The target was a nucleotidyltransferase domain-containing protein from Pseudanabaena.

Target sequence: MSKTALELTLHERKAYCPARNLDSLQDEARWTEAWKIVHKIASLLRDRYRTKQIIVFGSLTNKERFTRYSDIDLAISGLTFKQFYQAVDDIELLARDFKVDLVNLDRCRQSVAERINREGLAI

Starting minibinder sequence: MSQAERFRRERERQVRMLLRRLDRDGMPERVIAVVRRLARSAPEDASPEELFQEIIRRVRADFGDELVQALKAHIEEVAEEFDASQ

Predicted structure:
């Protein structure tokens, strides 16, 4: 027995529109891939540097805001100025499929540090 | 001294160091112009790191990876000199 449109829940109506589901699946797949890359970056940072903190912030912390066009936003601490630029290069090589925005928590603008501390996810 | 004032002084010093190195290396004037323009338009409270990342991004977009690698080498030398002065 088929349901009428009036009997469908909001969730069922979203599933009934396949074109929207394809976009959601692409975004979700990208989000999952982004988190895999973040964990690889974290391992690299811990292995090569004395990183004190690694914080994920921005849209990657909220699956509903993350799209296939989203950047990876990371903040790190405990690196010297030179080490920070070395880490940027290492991350660019590791994560070529993503644009990774890296913030030095020790030397960023106060407004940026406040947002990261409020919204970020420490890993 | 506020963090914003400290960052402004550090940006100005490090940009001067970078521009001197780029000039000695014979970096094309159009690259040097981008560096000067971005340094002048930087937010008052931007850190040197934020400024240099923006410079790298813009030079890569406008001129490609070859000039970016030379630029990064000079930035690393500026960063090393800064770290040694701490």

All structures here were computed, and every effect on binding is a prediction that has not been checked at the bench.

## Mutant 1: Glu50→Ala/Phe52→Tyr/Ile56→Val

These mutations in the binder's third helix removed a negative charge, added a hydroxyl to an aromatic ring and shortened a branched side chain. The starting design, the first incumbent, had no reliable placement on the target, so the old residues had no assignable partners.

The mutant performed about the same in silico, and the starting design stayed. Its placement was still uncertain, leaving no contacts to interpret.

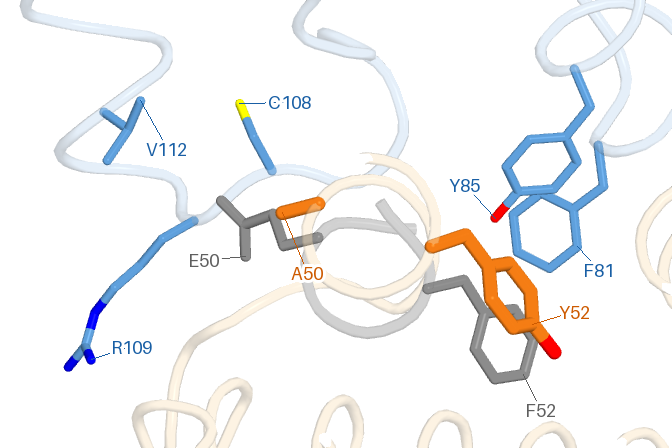
Phe52→Tyr and Glu50→Ala with target Phe81, Tyr85, Cys108, Arg109 and Val112, showing old side chains in gray, new ones in orange and target residues in blue. Each close-up shows one of several predicted models, with close polar atoms joined by dashes; the discussion ignores those that don't recur across predictions.

## Mutant 2: Ala79→Met

In the binder's fourth helix, a methyl group with no established partner became a long, flexible, hydrophobic side chain.

This mutant underperformed the incumbent in silico and was dropped. Neither version docked convincingly, so the models could not say whether the extra bulk was to blame.

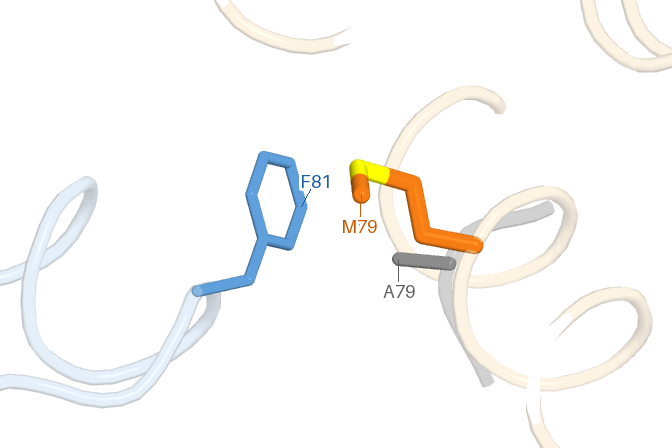
Ala79→Met and target Phe81, with the old binder superimposed on the new pose.

## Mutant 3: Phe7→Asp

Phe7, in the binder's first helix, likewise had no trustworthy contacts. The mutation exchanged its aromatic ring for a short acidic group.

A weaker binder was predicted, and Phe7 stayed. The binding mode remained unresolved. Aspartate offers little nonpolar surface and is a poor helix former, but either explanation would be a guess.

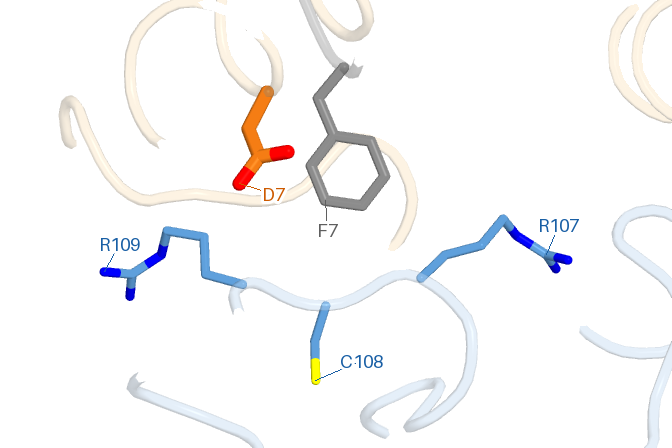
Phe7→Asp with target Arg107, Cys108 and Arg109.

## Mutant 4: Glu10→Gly/Arg60→Ile

The binder gave up an acid in helix 1 for glycine and a base in helix 3 for isoleucine. What the old residues touched could not yet be determined.

In silico, the pair underperformed and was discarded. No dependable complex emerged. Glycine tends to loosen helices, though its effect could not be separated from the loss of the arginine.

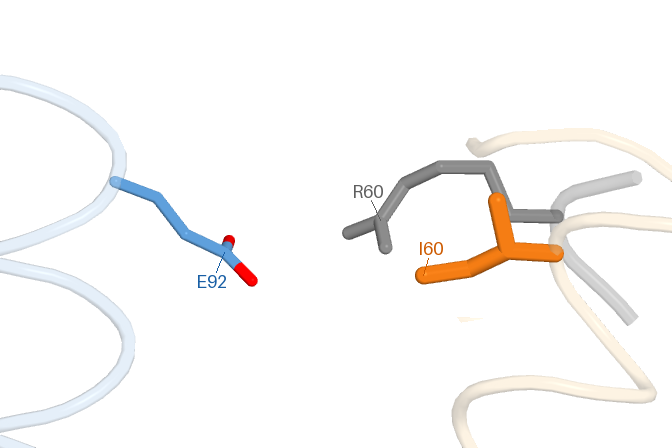
Arg60→Ile with target Glu92.

## Mutant 5: Ala79→Asn/Phe82→Glu

Two nonpolar residues in the binder's fourth helix, neither with a defined partner, became an amide and an acid.

The result was expected to bind more weakly than the incumbent and was not kept. Losing hydrophobic surface may have mattered, but the docking was too uncertain to show it.

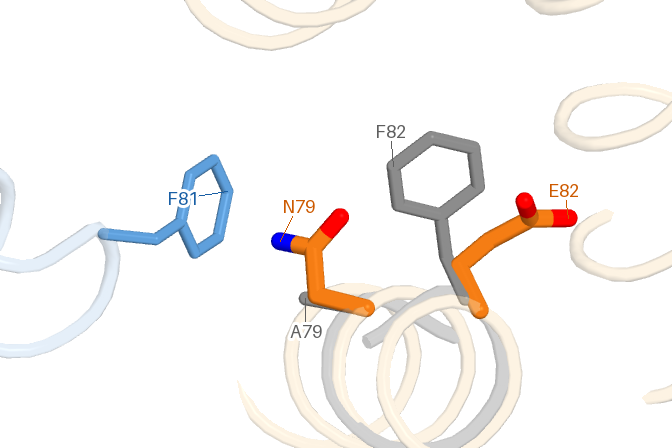
Ala79→Asn/Phe82→Glu and target Phe81, with the old binder overlaid on the new pose.

## Mutant 6: Glu49→Gln

This mutation in the binder's third helix preserved the side chain's approximate shape while removing its charge. The contacts of Glu49 were unknown in the incumbent.

Glutamine underperformed in silico, so glutamate remained. That hinted at a role for the charge, although this mutant also lacked a credible position on the target.

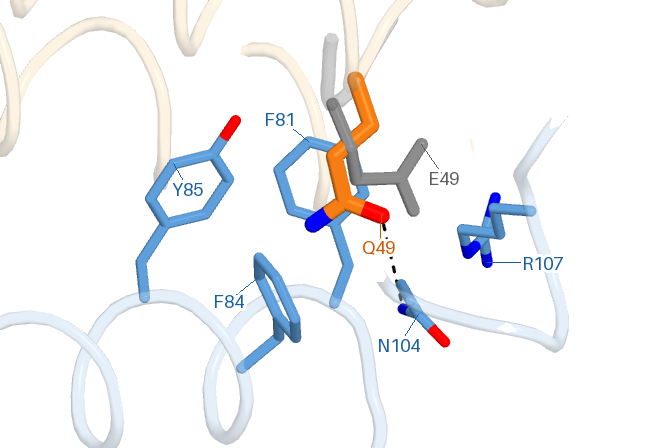
Glu49→Gln with target Phe81, Phe84, Tyr85, Asn104 and Arg107.

## Mutant 7: Pro48→Glu

Pro48 sat at the start of the binder's third helix, with no partner that could be assigned. Its rigid ring gave way to a flexible acid.

The prediction was for weaker binding, and the mutation was set aside. Proline often suits the first turn of a helix, but there was no settled interface against which to check that idea.

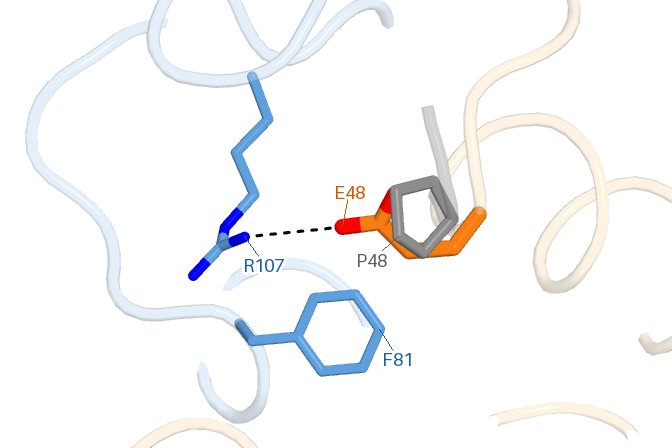
Pro48→Glu with target Phe81 and Arg107.

## Mutant 8: Phe7→Trp

The phenyl ring of binder Phe7 in helix 1, still without defined contacts, was enlarged to an indole.

This mutant outperformed the starting design in silico and became the incumbent. The binder now had a credible placement, with Trp7 resting against target Arg107. A broad, electron-rich ring is a good partner for arginine, which could explain why tryptophan ranked above phenylalanine. The earlier aspartate result suggested that this position needed surface more than an opposite charge.

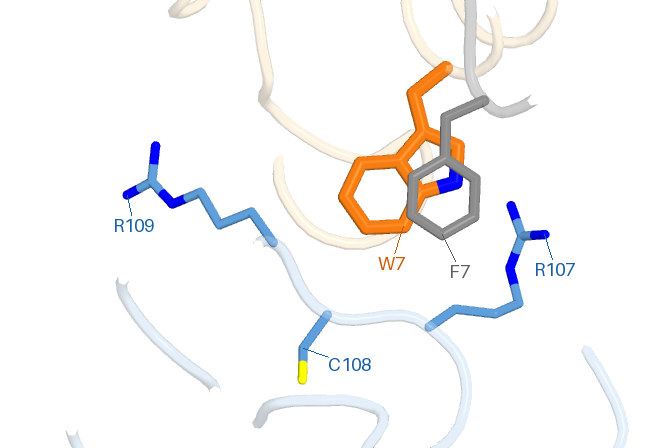
Phe7→Trp with target Arg107, Cys108 and Arg109.

## Mutant 9: Glu49→Leu

In the new incumbent, binder Glu49 lay against target Phe81, Phe84, Asn104 and Arg107, forming a hydrogen bond to Asn104 and a salt bridge with Arg107. Leucine put a purely hydrophobic group into this mixed aromatic and polar site.

It underperformed by a wide margin in silico and was rejected. The binder no longer had a reliable placement. Leucine could make neither polar interaction, and those probably helped fix the binder's orientation.

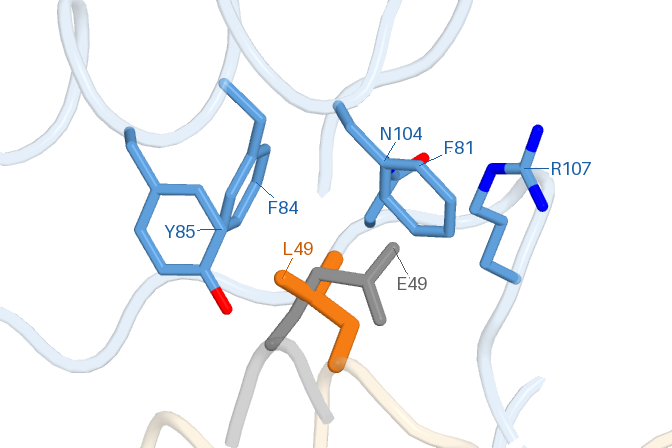
Glu49→Leu with target Phe81, Phe84, Tyr85, Asn104 and Arg107.

## Mutant 10: Glu49→Asp/Phe82→Tyr

The binder acid that reached target Asn104 and Arg107 was shortened by one methylene. Binder Phe82 in helix 4, which touched target Phe81, gained a hydroxyl.

This was expected to be a much weaker binder, so the incumbent stood. The docking again became uncertain. Alongside the glutamine and leucine results, this suggested that position 49 needed both charge and reach, although the tyrosine could have contributed to the loss.

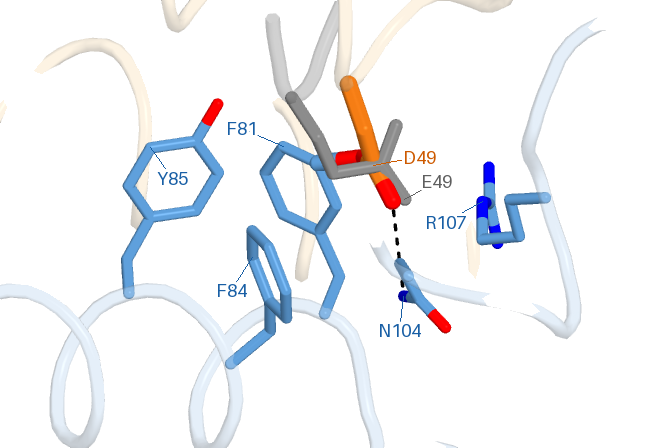
Glu49→Asp with target Phe81, Phe84, Tyr85, Asn104 and Arg107.

## Mutant 11: Ser47→Pro/Phe52→Met

Binder Ser47, in the loop before helix 3, only grazed target Arg107, while binder Phe52, within that helix, leaned on target Tyr85.

The double mutant outperformed the incumbent in silico, and both mutations were carried forward. Pro47 made fuller contact with Arg107, and Met52 kept the contact with Tyr85. Elsewhere, binder Asp83 met target Thr80, while binder Pro48 left target Phe81. Proline may have stiffened the loop, and methionine may have fitted more easily against the tyrosine ring, but neither was tested alone.

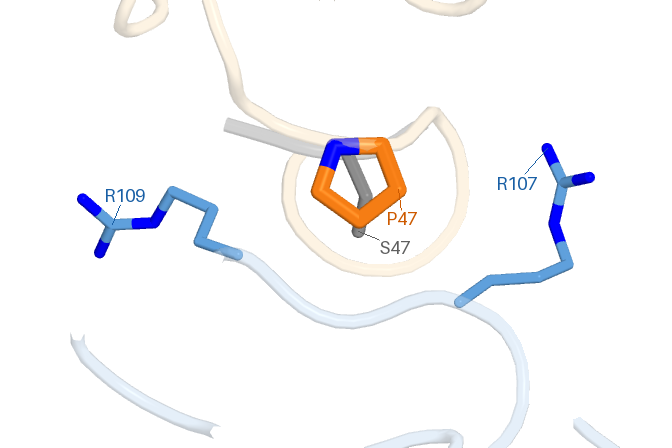
Ser47→Pro with target Arg107 and Arg109.

## Mutant 12: Ile56→Arg

Ile56, in the binder's third helix, had no consistent contact with the target. Its replacement was longer and positively charged.

Stronger binding was predicted, making this the new incumbent. Arg56 lay against target Val88 and formed salt bridges with target Asp89 and Glu92, so the gain probably came from reaching an acidic patch that isoleucine could not use. In addition, binder Gln14 hydrogen-bonded to target Tyr85, binder Glu49 touched that same ring, and binder Pro48 returned to target Phe81.

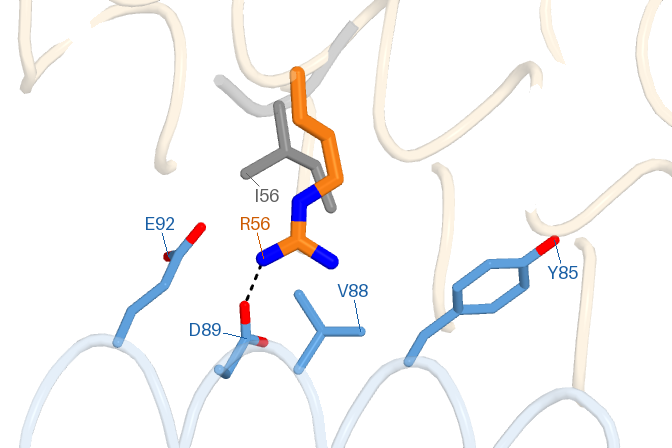
Ile56→Arg with target Tyr85, Val88, Asp89 and Glu92.

## Mutant 13: Pro43→Asp/Arg60→Tyr

Binder Pro43, a loop residue touching target Arg109, became an acid. Binder Arg60 in helix 3, which formed a salt bridge with target Glu92, became aromatic.

The combination underperformed heavily in silico and was dropped. Asp43 kept the contact with Arg109 and added a salt bridge, and binder Asp45 also paired with that arginine, but Tyr60 found no lasting partner. Binder Gln53 gained target Phe84, while the contacts just acquired by binder Gln14, Pro48 and Glu49 disappeared. Losing the bridge to Glu92 or the proline's rigidity may have outweighed the new charge pairs.

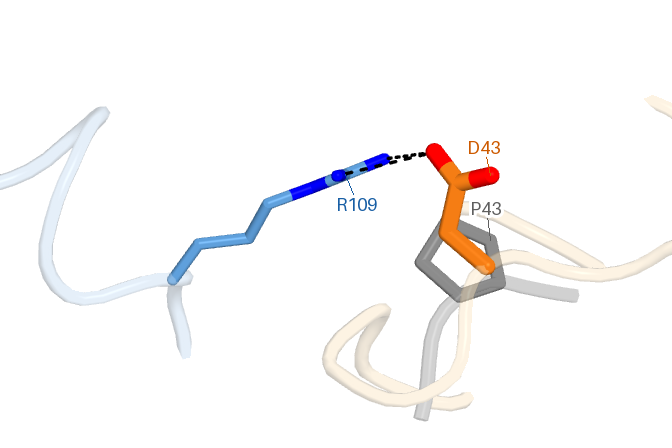
Pro43→Asp with target Arg109.

## Mutant 14: Glu76→Val

In helix 4, binder Glu76 touched target Lys82 and Gln86 and hydrogen-bonded to the latter. Valine offered a shorter, nonpolar side chain.

Predicted binding was essentially unchanged, and the incumbent was retained. Val76 touched both residues without the hydrogen bond, and binder Gln53 picked up target Phe84. The bond apparently added little, as is common where water can compete.

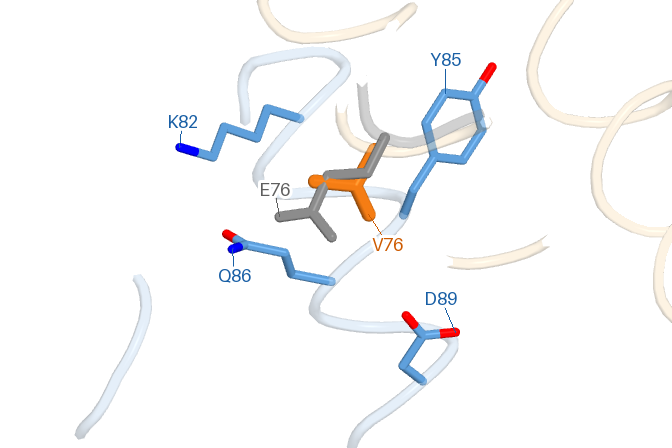
Glu76→Val with target Lys82, Tyr85, Gln86 and Asp89.

## Mutant 15: Glu50→Asn/Phe82→Ile

Binder Glu50 in helix 3 lay against target Arg109 in a salt bridge, and binder Phe82 in helix 4 met target Phe81. The mutations removed the former's charge and the latter's ring.

The models pointed to a far weaker binder, and neither mutation was kept. Asn50 lost steady contact with the target, whereas Ile82 still touched Phe81. Binder Glu10 also lost its salt bridge to target Arg107, and binder Gln53 no longer rested on target Leu102.

The broken Arg109 bridge was a plausible cause, though not an isolated one. Mutant 1 had lost Glu50 without penalty, but in a design with no settled interface to disrupt.

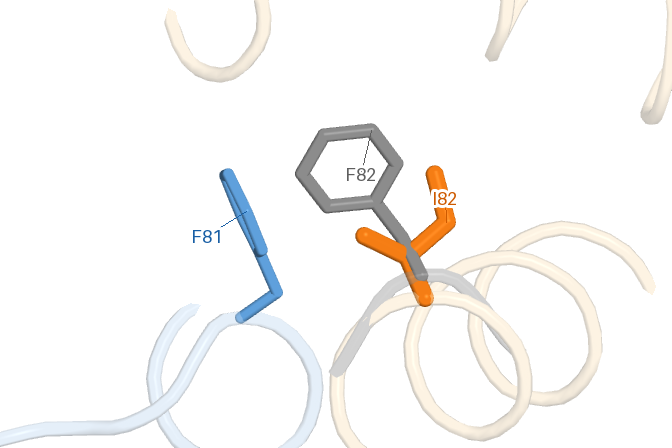
Phe82→Ile with target Phe81.

## Mutant 16: Asp45→Trp

Asp45, in the binder loop leading to helix 3, touched target Arg109. The small acid was replaced with a large aromatic side chain.

Tryptophan underperformed in silico, so Asp45 stayed. Trp45 still contacted Arg109, but binder Glu50 lost both its packing and its salt bridge with that residue. The indole may have displaced the arginine from a better partner, which would agree with the suspected role of Glu50 in the previous mutant.

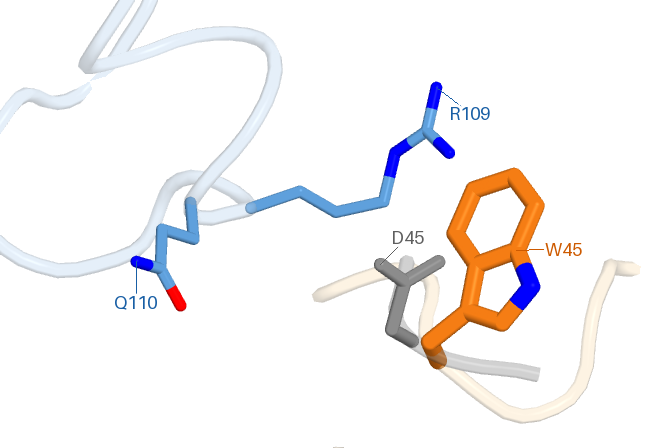
Asp45→Trp with target Arg109 and Gln110.

## Mutant 17: Arg9→Gln/Glu10→Gln/Val68→Tyr

In the binder's first helix, Arg9 had no regular target partner and Glu10 formed a salt bridge with target Arg107. Binder Val68, in helix 4, made no persistent target contact.

The triple mutant outperformed the incumbent in silico and replaced it. Tyr68 lay against target Glu92 and hydrogen-bonded to it, Gln9 remained unengaged, and Gln10 only brushed target Phe81 and Arg107. Binder Gln53 shifted its packing from target Val88 and Leu102 to Phe84, and binder Gln14 lost its hydrogen bond to target Tyr85. Tyrosine's longer reach and hydroxyl offered a likely explanation, but the three mutations were only assessed together.

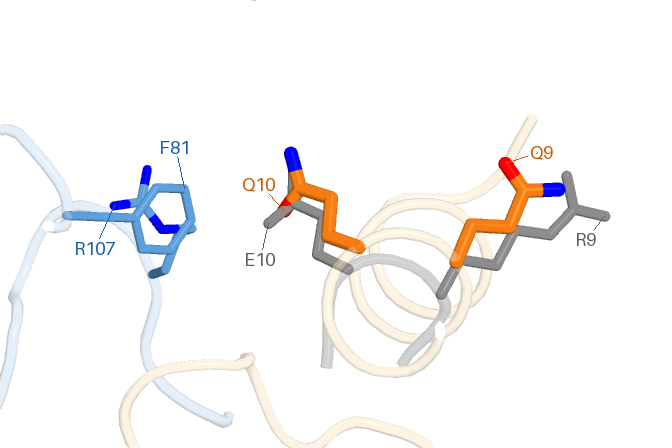
Glu10→Gln and Arg9→Gln with target Phe81 and Arg107.

## The final design and what the predictions favored

Mutant 17 was the best design overall and was expected to be a far stronger binder than the start, with a confidently modeled interface. It carried Phe7→Trp/Arg9→Gln/Glu10→Gln/Ser47→Pro/Phe52→Met/Ile56→Arg/Val68→Tyr.

Final sequence: MSQAERWRQQRERQVRMLLRRLDRDGMPERVIAVVRRLARSAPEDAPPEELMQEIRRRVRADFGDELYQALKAHIEEVAEEFDASQ

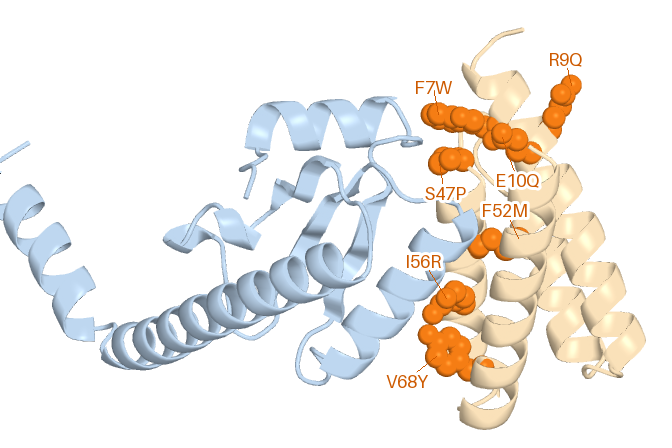
The final complex, with the target in pale blue, the binder in pale orange and side chains that differ from the start as orange spheres.

The predictions favored a glutamate at binder position 49, long enough to lie against target Phe81, Phe84 and Tyr85 while bonding to Asn104 and Arg107. Around it, nonpolar binder residues covered the target's rings: Pro48 and Phe82 on Phe81, Met52 and Ile75 on Tyr85, and the small Ala79 on both. Binder Gln53 hydrogen-bonded to the backbone of target Leu102.

At the target's basic loop, the models preferred a large aromatic at binder position 7, against target Arg107 and Cys108, and appeared to favor an acid at binder position 50 for target Arg109. The binder's compact Pro43, Asp45 and Pro47 completed that contact.

The target's acidic Asp89 and Glu92 were best matched by long cationic or hydrogen-bonding side chains, supplied by binder Arg56, Arg60, Lys72 and Tyr68. At the other end of that target helix, binder Glu80 paired with target Lys82, and binder Asp83 hydrogen-bonded to target Thr80 and the adjoining backbone. Several of these binder positions were never varied, so their roles rested on modeled contacts alone. Position 76 accepted either glutamate or valine.

The predictions argued against neutralizing binder Glu49, putting aspartate at position 7 or adding bulk at position 45. Replacing Pro48 or Ala79 was also disfavored, though only tested before the binder had a defined placement. Shortening Glu49, replacing Arg60 or Phe82, and removing Glu50 from an established interface all looked risky, with that evidence coming from combined mutations.